A minibinder on a VapC toxin, one substitution at a time

The starting design was a 63-residue minibinder that lay across its target with an N-terminal loop and two helices. The target was a VapC family toxin from a type II toxin-antitoxin system of Armatimonas sp.

Target sequence: MPSYLLDTNIFVHAIRNSTLWQTKIVPLHDPLNTIPACVYSVVTEGELRSLVHQLGWGAAKHTQLQSLLAQIRRLDISTTAILQDYATIDSHCRTSGFTLSKNDLWIAATASALGLTLLTTDKDFDPLDGVFLNRIWIDPT

Starting design: MKSLLDVITEEEYEYYFREKLKRGIEEYEEGIITEEELALYLEPLEDIRKRFLEHKEKKKKKQ

Folding the sequences together gives this model.
């Protein structure tokens, strides 16, 4: 069974203990209890650290986030395999007229290079699913 | 919204797949990854290829 690569909003839902977390994410995927364990990108941590400010999270949520991130393995983006897959995915997106943010490109490249299934609520990865990676999309509505 | 499944040809995809396979094997042979890590890399690569080819086959049947 491949590990999940957890995208930014999965962590937000976990910290908030949102309805989506309780009723869809945990029952379907239980991402904090998988075997092998899930991972996240250093890019996702950067996004989460920015979101702490944007969402106005206080000390309690900040501490919960830090504790959660410390329990899950973080992946660097510096390997040759990830760099090569970044270039490949970016090139195909540009040639085909699809727009993907830089952070999403790094996350997709990580999933592609390591064979990880991306768990996300974001539809921006739709063009890549079944081509460069496997993606599980959780409908947030 | 359209997918890259509709844009990338079978020929282009097979070239990409062969290059990915080559990289995994080379990294294993060079000791960068273990045999177990290679297997974990290859399994989803093959699954994604299967999904791609199934999409192309379904598209042919609807034409």

All structures and effects described here were computed, with each predicted complex judged at its interface, and none was measured.

The binder's loop placed Leu4 and Ile8 against a largely hydrophobic patch around target His92 and Phe132. From its first helix, Tyr13 and Tyr16 rested on target Val131 and Phe132, respectively, while Lys20 and Arg23 formed salt bridges with target Asp85. Its second helix ran past target Ala113 and Gly115 to the stretch from Asp129 to Asn134. Each mutant was compared with the working design, the best one up to that point, and substitutions always refer to the binder.

The p.Leu4Pro substitution was predicted to destabilize the complex severely. Leu4 had nestled among target His92, Phe98, Pro127, Val131 and Phe132, with a main-chain hydrogen bond to Pro127. Proline has less reach and no amide hydrogen to donate, so it may have compromised both roles, although the mutant could not be placed reliably enough to tell.

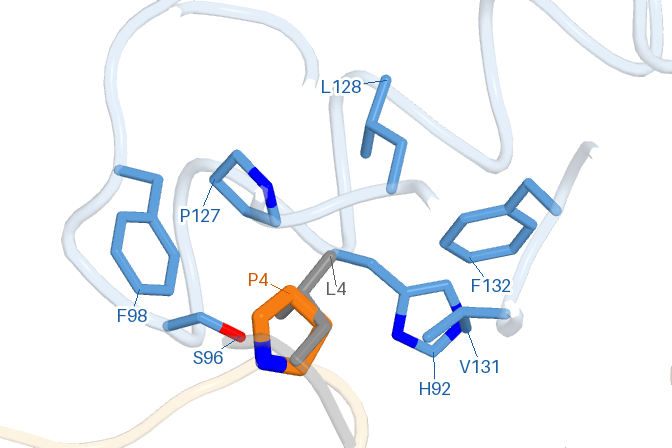
Close-up of p.Leu4Pro near target His92, Phe98, Pro127 and Phe132, with the old side chain gray, the new one orange and target residues blue. In every panel, a dashed line is a polar contact in that particular model; a bond that most other predictions lack is treated as absent in the text.

In the second helix, p.Phe52Trp gave a large predicted loss. Phe52 had only grazed target Gly130, so its contacts did little to explain this, and the mutant's binding mode was uncertain. The larger indole may have been hard to accommodate beside the target loop.

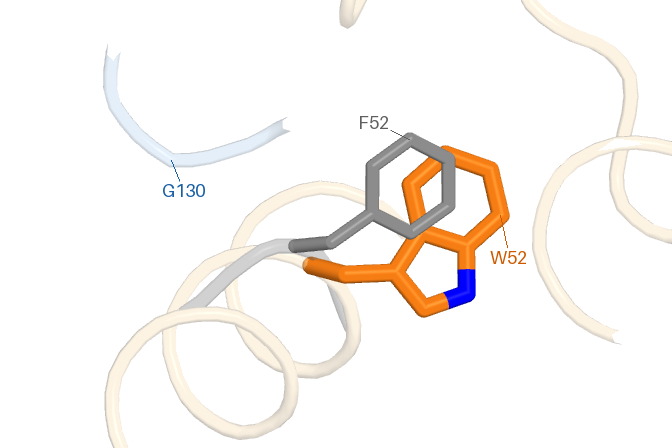
The p.Phe52Trp substitution beside target Gly130.

Predicted binding was also far weaker with p.Arg51Gln. Arg51 had lain against target Asp129 and Gly130, forming a salt bridge with Asp129 and a hydrogen bond with Asn134. Neutral glutamine cannot form that ion pair, a plausible cause, though no dependable arrangement of the complex emerged to confirm it.

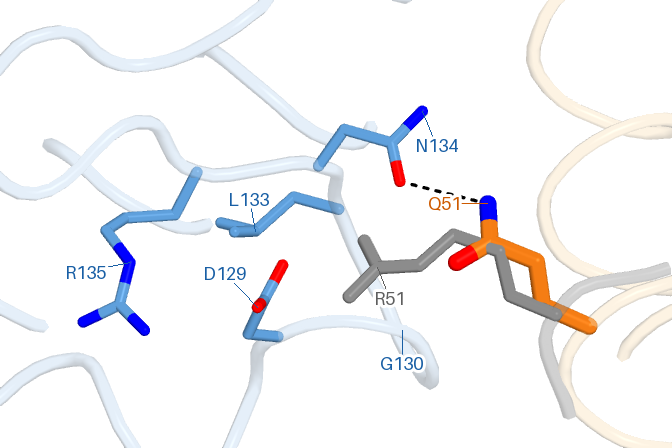
The p.Arg51Gln substitution with target Asp129, Gly130 and Asn134.

The p.Pro44Asn mutant came out far ahead in the prediction and became the working design. Both side chains rested on target Gly115, so the contacts at this position did not account for the gain. Position 44 lies within the second helix, where proline interrupts backbone hydrogen bonding, and removing it probably let the helix sit better on the target.

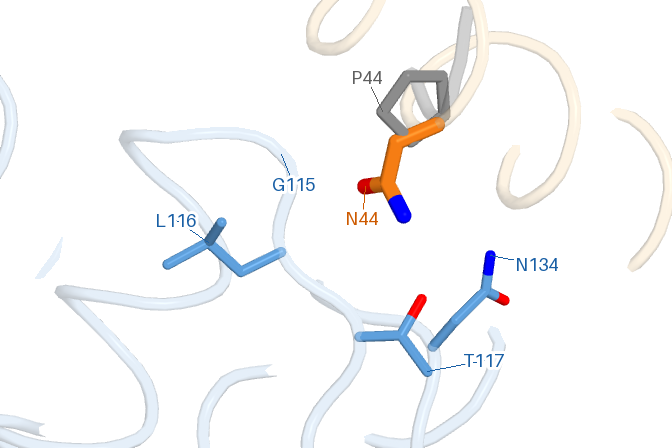
The p.Pro44Asn substitution near target Gly115, Leu116 and Thr117.

On this new background, p.Ile32Glu was predicted to be harmful. Neither residue made a lasting contact with the target from this loop between the helices. Any explanation was therefore indirect: replacing a hydrophobic side chain with a charge may have unsettled the binder's own turn.

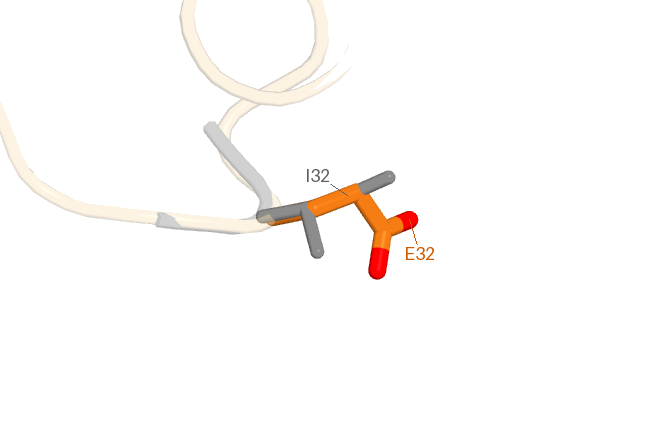
The p.Ile32Glu substitution, with no target residue close enough to be drawn.

With Asn44 now present, p.Arg51Gln came out behind in the prediction, by a plain margin this time. Glutamine kept the contact with target Gly130 and the hydrogen bond to Asn134 but gave up the salt bridge with Asp129. Farther away, binder Ser3 lost its hydrogen bond to the backbone of target Pro127, and binder Val7 left target Ser96. Since the other local interactions survived, the positive charge seemed to be what was missed.

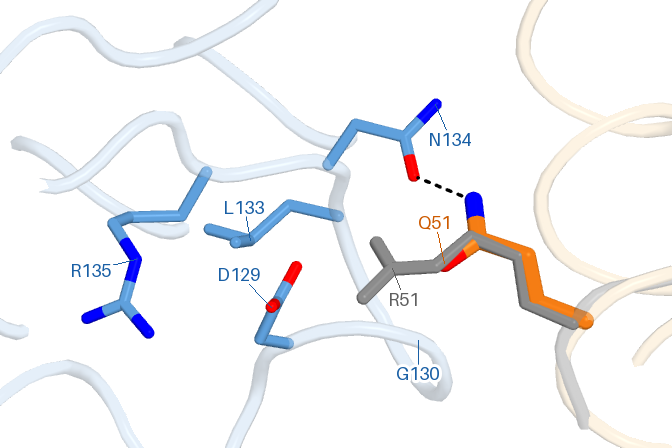
The p.Arg51Gln substitution on the Asn44 background, with target Asp129, Gly130 and Asn134.

The p.Asp47Glu substitution was predicted to be harmless, but no better, and was not kept. The longer acid preserved the hydrogen bond to target Asn134 and added some packing against it. Apparently either carboxylate could reach this partner.

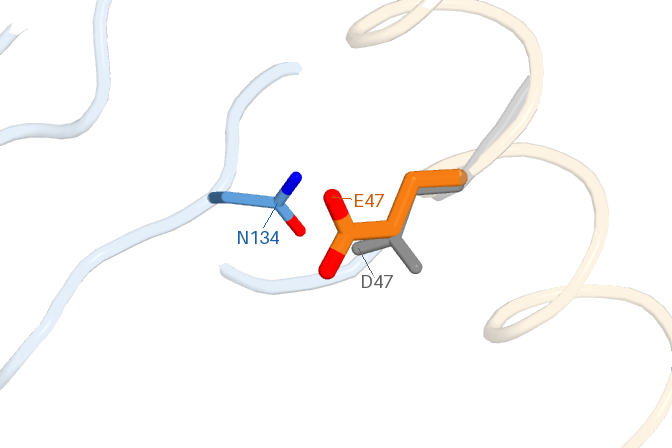
The p.Asp47Glu substitution next to target Asn134.

Earlier in the same helix, p.Leu40Ile left predicted binding essentially unchanged. Leucine had skimmed target Met1 and Gly115, and isoleucine skimmed target Ser3, Leu114 and Gly115. With so little engagement, moving the branch point of the side chain seemed to matter little.

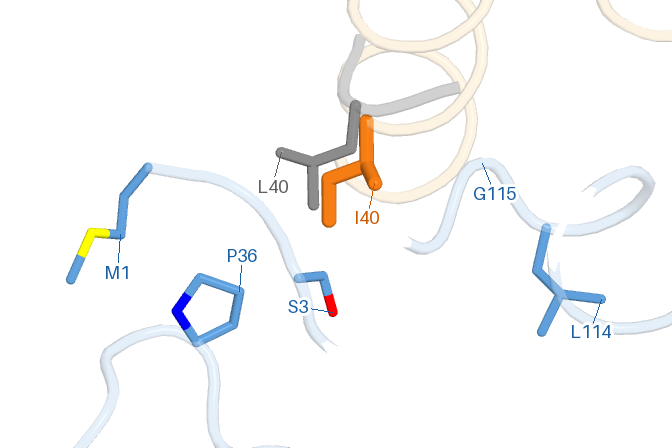
The p.Leu40Ile substitution near target Met1, Ser3, Leu114 and Gly115.

In the N-terminal loop, p.Val7Tyr brought neither a predicted gain nor a loss. The ring retained valine's contact with target Ser96 and extended to Phe98. Binder Ile48 and Phe52 also picked up packing on target Phe132 and Val131, respectively, while binder Ser3 lost its hydrogen bond to Pro127. The added contacts did not amount to an advantage, and valine stayed.

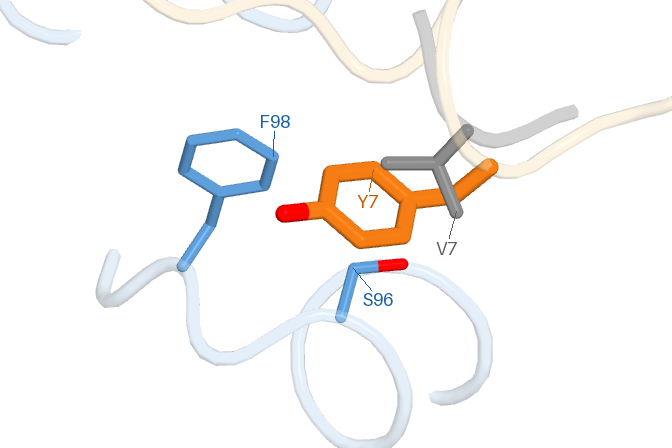
The p.Val7Tyr substitution with target Ser96 and Phe98.

The p.Leu5Ala substitution was predicted to stabilize the complex and was carried forward alongside Asn44. Leucine had pressed on target Val131, which alanine scarcely reached, but the second helix became more engaged. Binder Phe52 gained a main-chain hydrogen bond with target Gly130, Ile48 met target Phe132, and Arg51 lay against target Asp129. In exchange, binder Ser3 and Val7 let go of target Pro127 and Ser96. Trimming the leucine may have made room for the helix to settle onto the target loop.

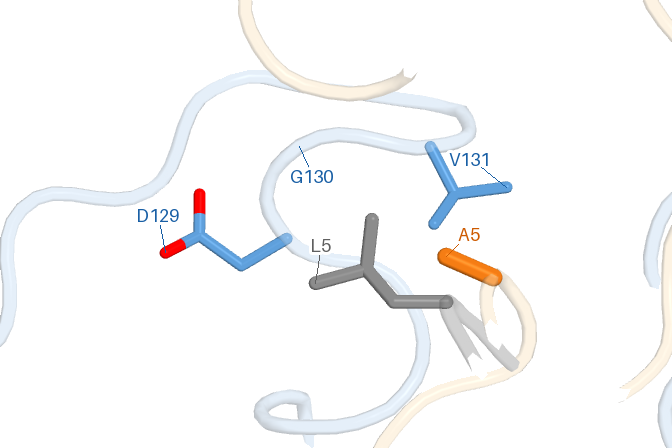
The p.Leu5Ala substitution near target Asp129, Gly130 and Val131.

In the first helix, p.Arg23Tyr weakened predicted binding. Arginine had combined a salt bridge to target Asp85 with hydrogen bonds to Gln84 and the backbone of Ala81, whereas tyrosine kept only the packing on Ala81. Nearby, binder Tyr16 gained a hydrogen bond to target Ser112 as Lys20 lost one, and binder Tyr41 slipped off target Ala113. A neutral ring was apparently a poor replacement for a guanidinium group at this polar, acidic spot.

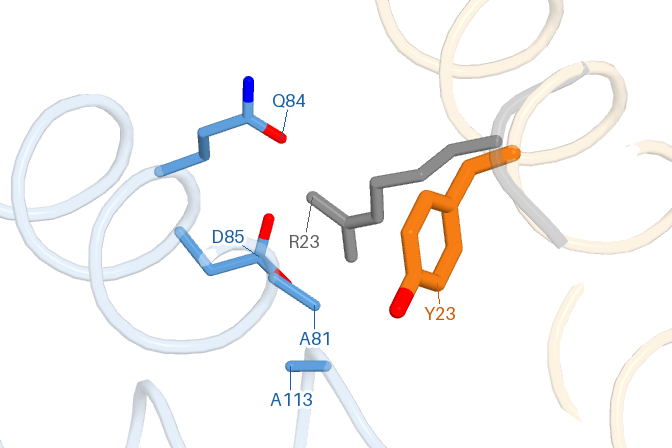
The p.Arg23Tyr substitution with target Ala81, Gln84 and Asp85.

On the design carrying Ala5, p.Asp47Glu again came out level in the prediction. The hydrogen bond to target Asn134 persisted, and a distant contact between binder Met1 and target Phe98 disappeared without evident cost. Aspartate remained in the working design.

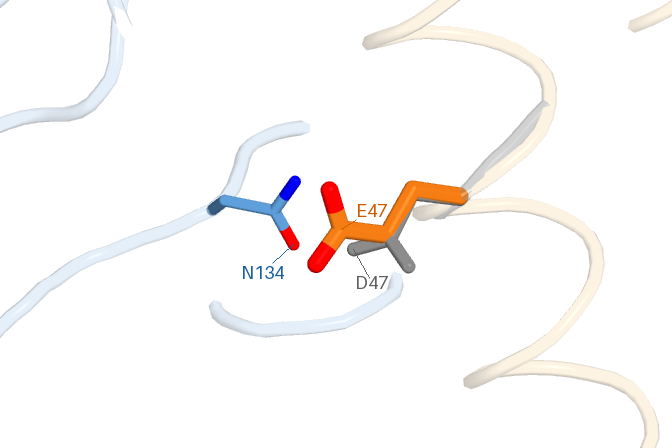
The p.Asp47Glu substitution on the Ala5 background, beside target Asn134.

The p.Asn44Thr substitution was predicted to be neutral, so asparagine stayed. Threonine still lay on target Gly115 and added a hydrogen bond to its backbone, while binder Glu37 came to touch target Met1. That these differently shaped residues did equally well supported the idea that the earlier gain came from removing proline.

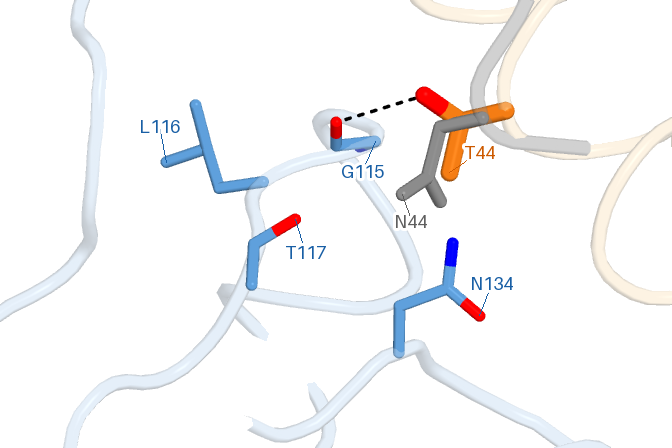
The p.Asn44Thr substitution near target Gly115, Leu116 and Thr117.

With p.Leu40Met, predicted binding was about as strong as before. The longer, flexible methionine settled against target Leu116, where leucine had merely brushed target Met1 and Gly115. This firmer contact at the margin of the interface brought no discernible benefit.

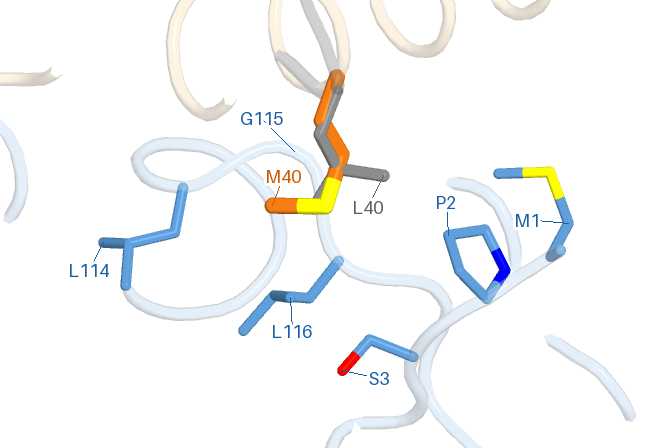
The p.Leu40Met substitution near target Met1, Gly115 and Leu116.

The charge reversal p.Arg51Glu was predicted to destabilize the complex. Glutamate still touched target Gly130, but it put a negative charge close to Asp129 and lost both the salt bridge and the hydrogen bond to Asn134. Binder Asp47 also lost its bond to Asn134, and binder Met1 left target Phe98. Together with the glutamine mutants, this suggested that the site preferred a positive partner for Asp129.

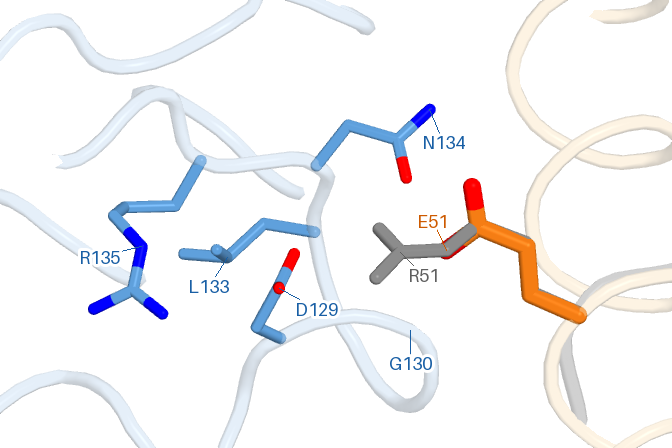
The p.Arg51Glu substitution with target Asp129, Gly130 and Asn134.

Made with Ala5 in place, p.Leu40Ile once more had no appreciable predicted effect. Isoleucine traded leucine's glancing contacts with target Met1 and Gly115 for equally light ones with Leu114 and Gly115. The position seemed indifferent among these hydrophobic side chains, and leucine was retained.

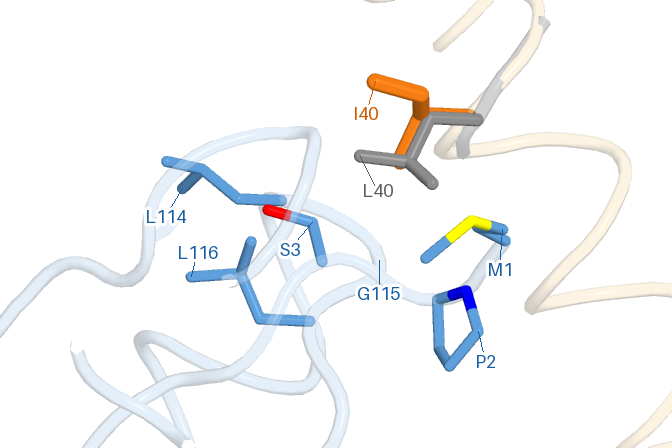
The p.Leu40Ile substitution on the Ala5 background, near target Met1, Leu114 and Gly115.

The p.Leu4Trp mutant fell behind in the prediction. Tryptophan kept all of leucine's partners, including the main-chain bond to target Pro127, and also reached target Ile89, Cys93, Leu128 and Val131. However, binder Phe52 lost its main-chain hydrogen bond with target Gly130. The bulky ring may have filled the pocket at the expense of the neighboring helix's fit. Taken with the proline result, this suggested a pocket suited to leucine's size and ordinary backbone.

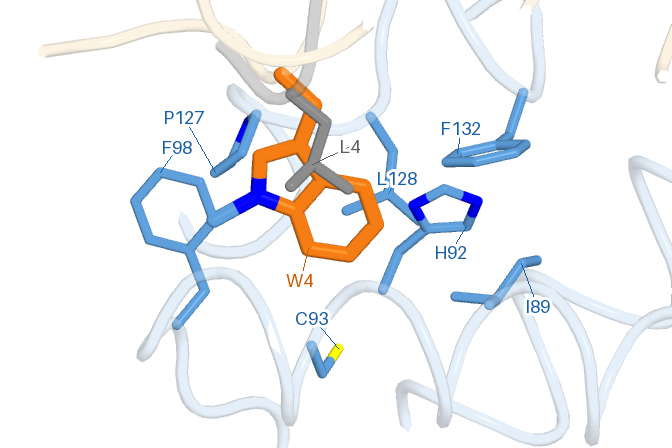
The p.Leu4Trp substitution among target Ile89, His92, Cys93, Phe98, Pro127, Leu128 and Phe132.

Near the N-terminus, p.Lys2Arg made no real difference to predicted binding and was not adopted. Lysine had lightly touched target Phe98 and Pro127. Arginine did the same and approached target Asp126, but without forming a salt bridge, which may be why nothing was gained.

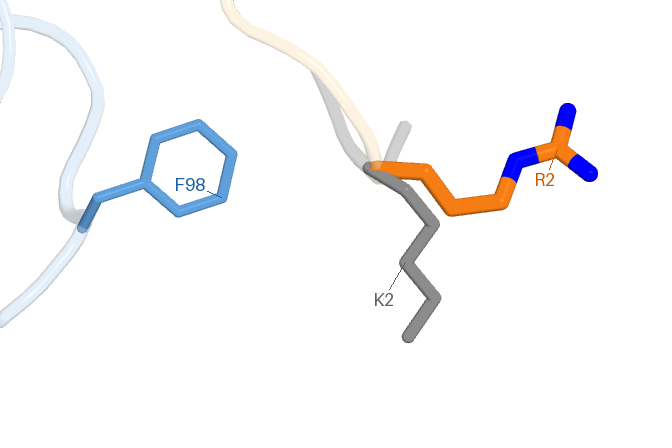
The p.Lys2Arg substitution beside target Phe98.

The best design overall was p.Leu5Ala + p.Pro44Asn. Its predicted binding was far stronger than that of the starting design, and its interface was modelled with confidence.

Final design: MKSLADVITEEEYEYYFREKLKRGIEEYEEGIITEEELALYLENLEDIRKRFLEHKEKKKKKQ

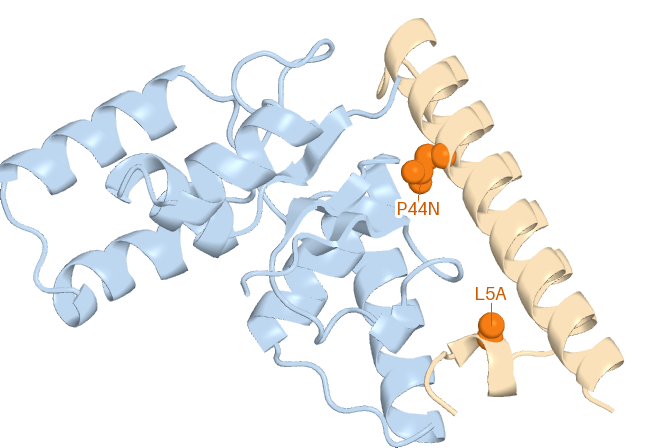
The whole final complex, with the target pale blue, the binder pale orange and the side chains changed by p.Leu5Ala + p.Pro44Asn as orange spheres.

For this target, the predictions favored a hydrophobic center with positive charges on either side. Binder position 4 was best served by leucine, set among target His92, Phe98, Pro127 and Phe132 with its backbone bonded to Pro127. Arginine was preferred at position 23, facing target Asp85 and Gln84, and at position 51, facing target Asp129 and Asn134. Phenylalanine suited position 52 beside target Gly130 and Val131. Binder Ile8, Tyr13, Tyr16, Tyr41 and Ile48 supplied further packing and Lys20 another salt bridge, although none of these was varied.

The predictions also favored a small alanine at position 5 and asparagine or threonine at position 44, while tolerating either acid at 47 and the alternatives tried at 2, 7 and 40. They argued against proline at 4 or 44, tryptophan at 4 or 52, removing the positive charge at 23 or 51, and replacing Ile32 with glutamate. Extra contacts alone did not strengthen predicted binding, and the gains appeared to come from removing side chains that hindered the fit.